Mutating a nanobody against Desmospora YlbF

The target is the cell fate regulator YlbF (YheA/YmcA/DUF963 family) from Desmospora: MDPMTKARELADALRSSEEVQVWERAWRELAAETRLADDLLRYQEMRLQVETCRWRGEEPSAQLMQRWQTLKNRLERESSFRRFLEAEKGMARLTAQIQQILARAISPPMPSSRSRM

The starting nanobody, numbered sequentially rather than by an antibody scheme: QVQLVESGGGSVQAGGSLRLSCAASGVISSNSLLGWFRQAPGKQREFVAAIYLLNGTLYYADSVKGRFTITRDNAKNTMYLQMDSLKPEDTAVYYCNALVLLPFGGSYQYWGQGTQVTVSS

Modelled complex:
């Protein structure tokens, strides 16, 4: 049994899965709205700033948070943007489940069947 | 799923040095940050240092700036934390963390198990 062959089969199954197909369709619909292109790019840039700042345990500036909330509210009024966000959550759940399966396959035997720490 | 394994912890006297390693198993997208956090007994976990994988931007907590250096070896999928001029206040369990950013809708984190660093006066 060749793991690389099975990995390619997994990739094919992912491509045909409902989660990935919904995600790809939602992306195509969102990307087709060229009037949103600048807002989407700016959204990604601001989200990076906000998320990394908080991940480090800092608070973003009040100005950045105001700009972020204004842009987020504007984009969330667009149904194509909301549909993409929901599709992204679905795909993230599927990929996380698959990653858990892979992690279990290569983990050492668990002593916790058995002991507590 | 990404597994992160820290190593290189130990005991040193104040003024000494240690080098921590964080080896990642699995694929980490370039739109991710790899970082170090630490938790001293009775305290909340705090940020120490990080690198953004896409462009190499470095971040340091003020308390370690100038003393700690984060580097990365892409070929070994390993991040390092060189800790110099160690102080007793640096005593903590040090954790590796990966923050993975989705394009628009979310993020998720992976934590290592931790490695103990003890700095005696």

All structures here were generated by a model, and the effects on binding were predicted from them, not measured.

The first trial, Y52->F + Y59->R in CDR2, came out far behind the starting design in the prediction. Y52 had rested against the target's L48 and Y59 against its R56, but the variant could not be placed reliably. Putting an arginine next to R56 may have caused repulsion, though the hydroxyl removed at 52 could also have mattered.

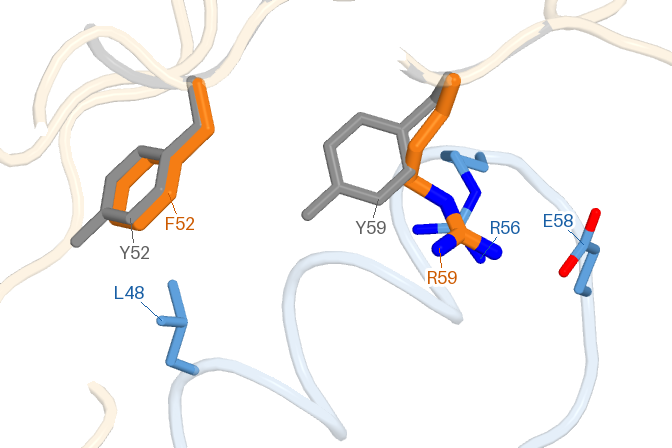
Y52->F + Y59->R laid onto the earlier pose near target L48, R56 and E58, with old side chains gray, new ones orange and target residues blue. These views use one predicted model apiece and draw its polar contacts as dashes; the discussion ignores those that don't recur across predictions.

With G106->E in CDR3, predicted affinity decreased. The glycine backbone had hydrogen-bonded to the target's R47, whereas the glutamate found no lasting partner. Binder F104 also lost its backbone bonds to target Y43 and E88, and new packing of binder L101 on target L48 apparently did not compensate. An acid may be unwelcome in a loop running past the target's E51 and E88.

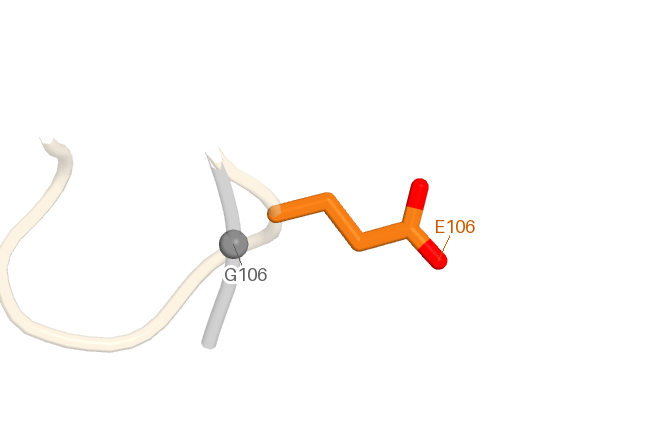
G106->E, with the old binder laid onto the new pose and no target residue near enough to draw.

P103->H, also in CDR3, was expected to give a stronger binder and became the baseline. Proline had only grazed the target's Q44, R47 and E88. Histidine packed against target W27 and F84, hydrogen-bonded to E88 through its side chain, and made backbone bonds to R47 and E88. The gain plausibly came from a ring that can both pack and donate a hydrogen bond, together with the backbone NH that proline lacks.

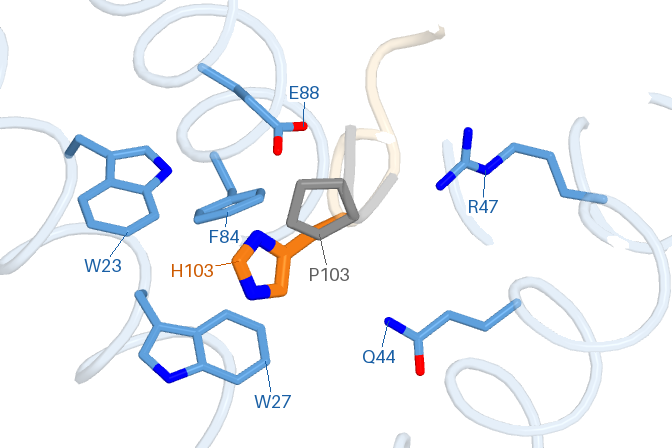
P103->H with target W27, R47, F84 and E88.

Next door, L102->N was expected to hurt. The backbone bond to the target's R47 survived, but the leucine's packing against target E88 disappeared. Glutamate has a nonpolar stem beneath its charge, which leucine probably covered better than a small amide could.

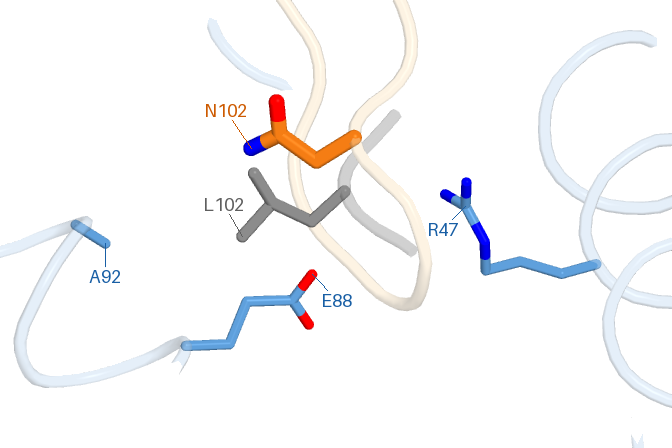
L102->N with target R47, E88 and A92.

N31->W in CDR1 fell behind the baseline in the prediction. The asparagine had no consistent contact, and the tryptophan reached the target's Q44. The contacts do not explain the decline, but they show that touching more of the target is no guarantee of improvement.

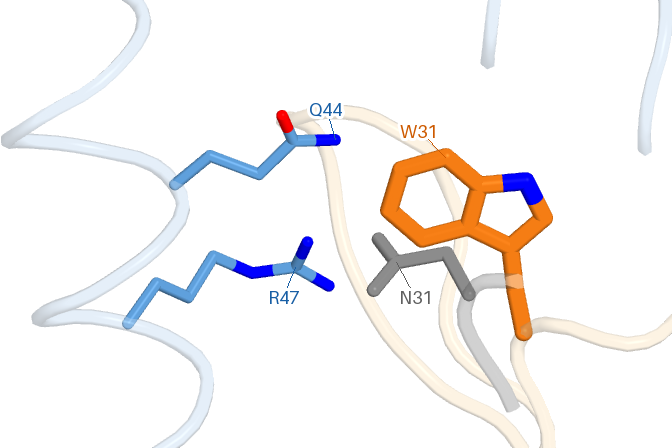
N31->W near target Q44 and R47.

Predicted affinity dropped sharply with L101->S. This CDR3 leucine had lain against the target's E51, and with serine no dependable pose emerged. Serine is short and polar, so the likely problem was the removal of nonpolar bulk supporting this stretch of the loop.

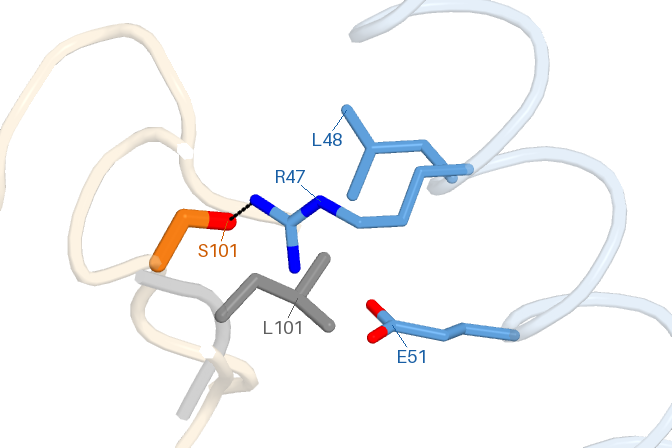
L101->S with target R47, L48 and E51.

L33->R + Y52->W, spanning CDR1 and CDR2, was expected to make a much weaker binder. L33 had packed against the target's T52 and W55, and Y52 against its L48. The variant had no trustworthy placement. A charge in a nonpolar contact or an oversized ring could each have been responsible, and the trial did not separate them.

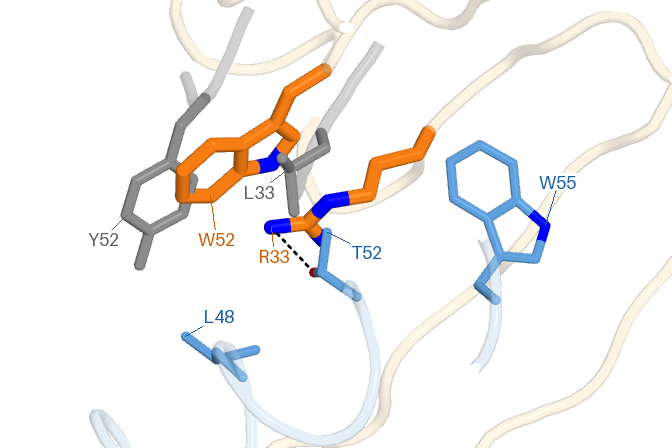
L33->R + Y52->W with target L48, T52 and W55.

The CDR3 pair F104->W + Y110->I lowered predicted affinity. F104 had been nestled among the target's W27, L30, L40, Y43, Q44, F81 and F84, with backbone bonds to Y43 and E88. Tryptophan instead lay against target W23 and M91 in a shifted pose, and binder H103 lost its hold on F84 and E88. Position 110 made no stable contact before or after. That suggests the larger ring did not fit the pocket, although an indirect effect of I110 cannot be excluded.

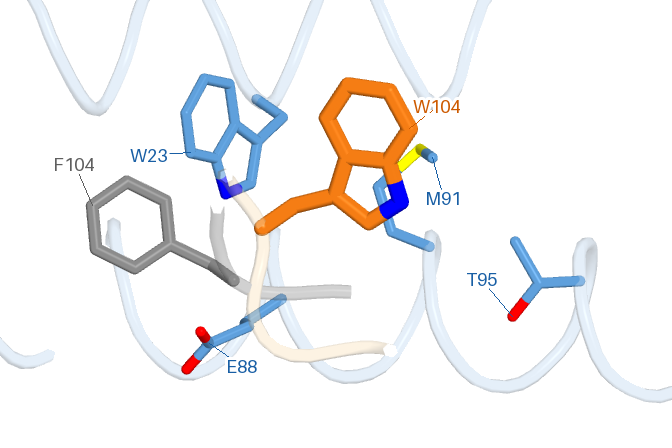
F104->W near target W23, E88, M91 and T95, with the old binder laid onto the new pose.

G106->Y came out behind in the prediction. Tyrosine kept the backbone bond to the target's R47 and added packing on its K89 and A92. The pose moved, bringing binder L102 and Y108 onto target M91 and T95, while H103 lost its side-chain bond to target E88. The new surface may have been worth less than the arrangement it disturbed.

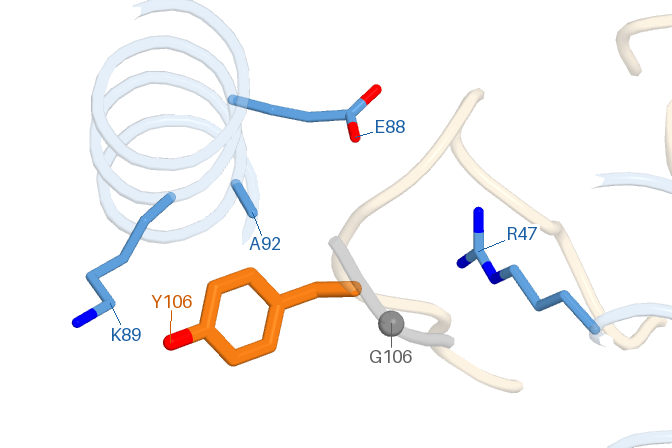
G106->Y with target R47, E88, K89 and A92.

In CDR1, N31->L + L33->W was expected to hurt badly. N31 had offered no regular contact to lose, while L33 had sat against the target's T52 and W55. No credible pose was found. Crowding at 33 seemed the likelier cause, though both mutations were made together.

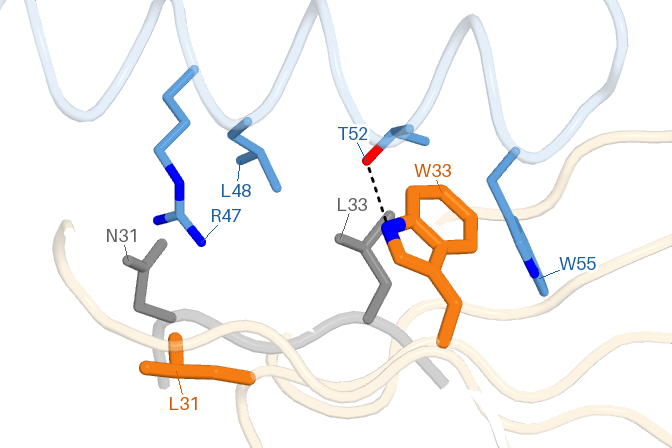
N31->L + L33->W with target R47, L48, T52 and W55.

L33->Y by itself also brought a large decrease in predicted affinity. The leucine's fit against target T52 and W55 gave way to a complex that could not be modelled with confidence, so a mutation here was enough on its own. Arginine, tryptophan and tyrosine are all larger than leucine, which suggests limited room beside W55.

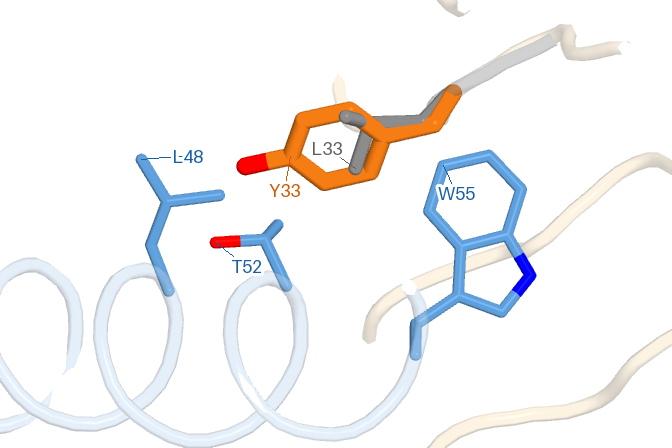
L33->Y laid onto the earlier pose near target L48, T52 and W55.

H103->G + F104->Y landed far behind the baseline in the prediction. The original pair had filled the target's aromatic pocket and hydrogen-bonded to its Y43, R47 and E88, and the variant had no convincing pose. Glycine removed a ring and loosened the backbone, while tyrosine brought a hydroxyl to a largely nonpolar site. Either could have been costly.

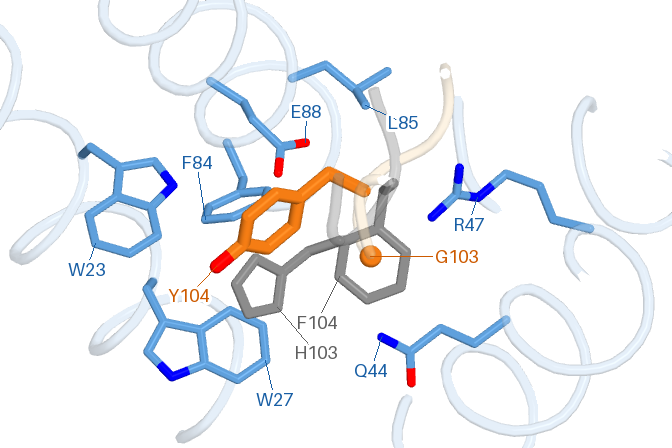
H103->G + F104->Y laid onto the earlier pose near target W27, Q44, R47, F84 and E88.

S107->K in CDR3 left predicted affinity about unchanged, and the baseline stayed. The serine's hydrogen bond to the target's E51 became a salt bridge. The backbone bond to target R47 passed from binder H103 to G105, and binder Q109 came off target W55. Exposed salt bridges often gain little because both charges are already well hydrated, which may have applied here.

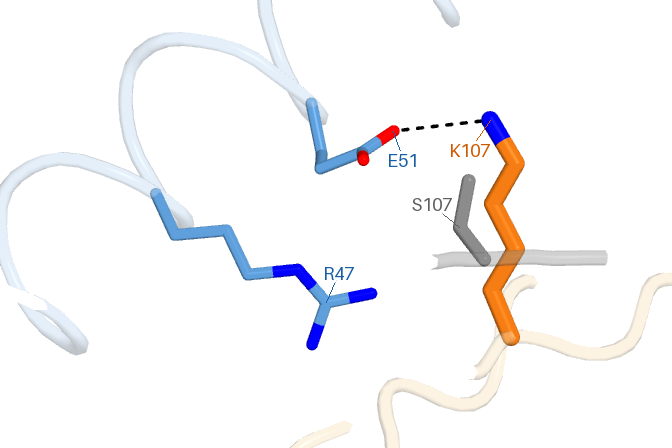
S107->K with target R47 and E51.

L99->F + S107->K, both in CDR3, drew roughly level in the prediction and was not kept. Like the leucine, F99 packed on the target's W55, and it also reached E51, where K107 again formed a salt bridge. Since the lysine alone had been neutral, position 99 seemed to tolerate a ring without profiting from it.

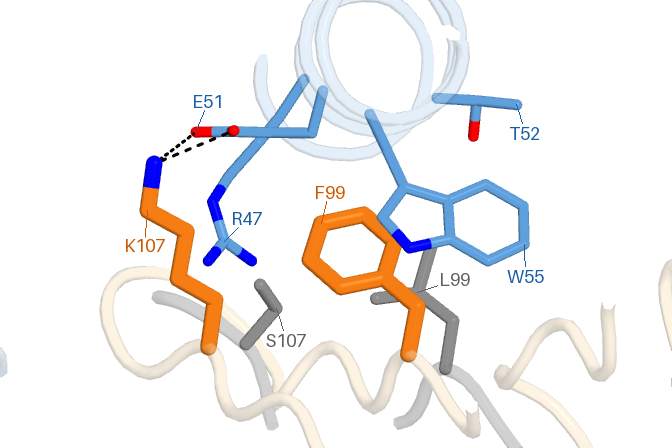
L99->F + S107->K with target R47, E51, T52 and W55.

L102->T was expected to give a weaker binder. Threonine retained both the backbone bond to the target's R47 and the packing on its E88, so the contacts offer no clear cause. Like asparagine, it is smaller and more polar than leucine, and may have covered that surface less well.

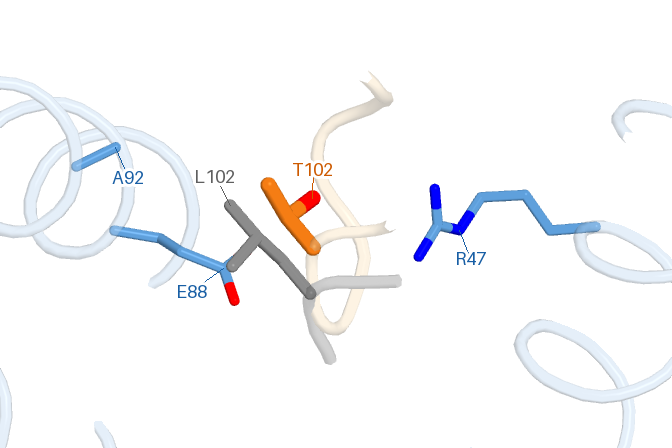
L102->T with target R47, E88 and A92.

L101->F increased predicted affinity and was carried into the baseline. Where leucine had packed only on the target's E51, phenylalanine spread across R47, L48 and E51, and binder Y59 gained contact with target T52. A flat ring suits a helix face formed by a leucine and the stems of charged residues. Together with the serine result, this pointed to a preference for nonpolar bulk at 101.

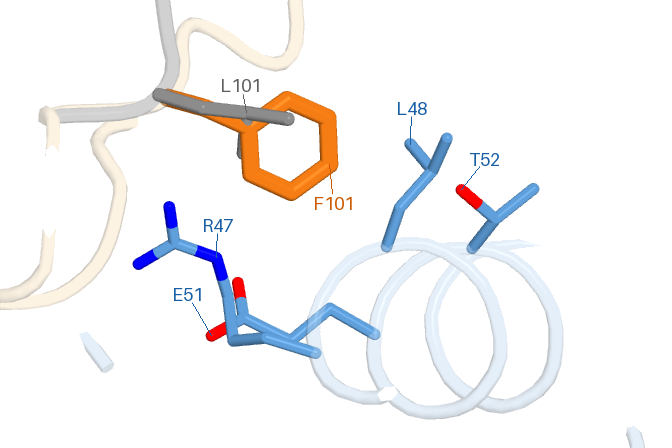
L101->F with target R47, L48, E51 and T52.

Tried again on this baseline, L102->N came out far behind in the prediction. Leucine had been packing on the target's E88 and A92 and bonding through its backbone to R47. Asparagine merely brushed target R47 and T95, and binder F101 lost its packing on R47. The penalty was larger than before, perhaps because L102 helped hold the new ring in place.

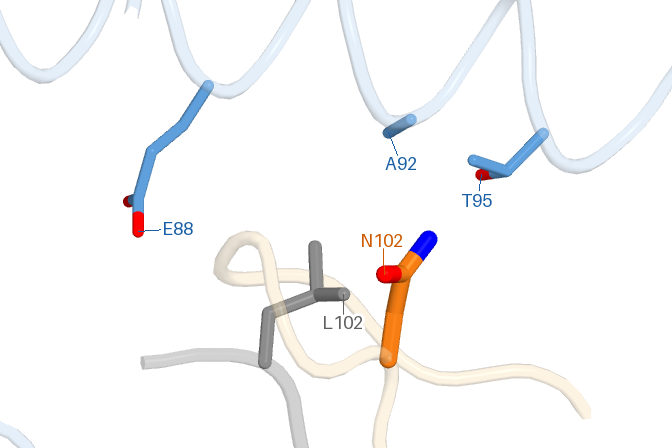
L102->N with target E88, A92 and T95.

G106->K + S107->G was expected to help, and it became the baseline. Position 106 gave up its backbone bond to the target's R47, and the lysine only skimmed target E51. G107 bonded to E51 through its backbone, replacing the serine's side-chain bond. Binder G105 traded its backbone bond to target E88 for bonds to Y43 and R47, while F104 lost the one to Y43. Moving the glycine may have let the loop settle better, and a positive charge may suit the nearby acid, but neither mutation was tested alone.

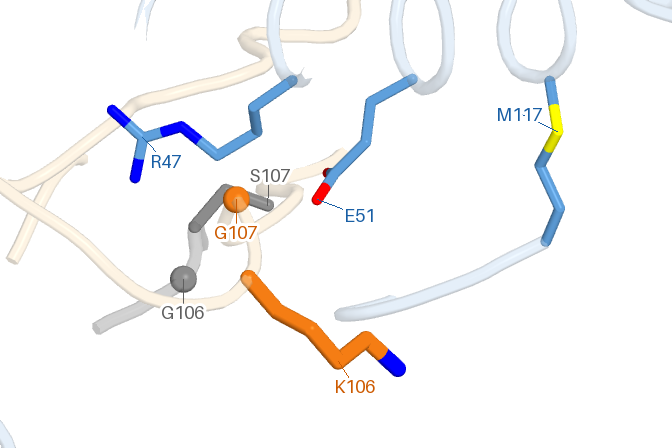
G106->K + S107->G with target R47, E51 and M117.

The best design overall carried L101->F + P103->H + G106->K + S107->G. It had a confidently modelled interface and was expected to be a much stronger binder than the start.

Its sequence: QVQLVESGGGSVQAGGSLRLSCAASGVISSNSLLGWFRQAPGKQREFVAAIYLLNGTLYYADSVKGRFTITRDNAKNTMYLQMDSLKPEDTAVYYCNALVFLHFGKGYQYWGQGTQVTVSS

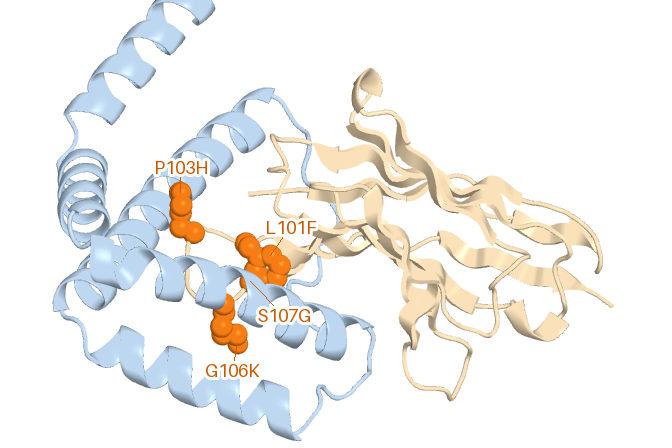
The final complex, with the target pale blue, the binder pale orange and side chains that differ from the start as orange spheres.

Against this target, the predictions favor a CDR3 that sets F104 into the pocket of target W27, L40, Y43, Q44, F81 and F84, with H103 beside it packing on F84 and hydrogen-bonding to E88. They favor an aromatic ring at 101 across target R47, L48 and E51, and leucine at 102 against E88. The loop's backbone supplies much of the hydrogen bonding, to target Y43, Q44, R47, E51 and E88, and K106 with G107 was favored as a pair.

A second patch centers on the target's W55, enclosed by binder L33, F37, A50, N97, L99 and Q109. Nearby, binder Y52 covers target L48, and F47 and Y59 rest on R56. The predictions favor keeping leucine at 33 and, less certainly, both CDR2 tyrosines. They argue against larger residues at 33, small polar ones at 101 or 102, glutamate or tyrosine at 106 and tryptophan at 31, and probably against enlarging F104.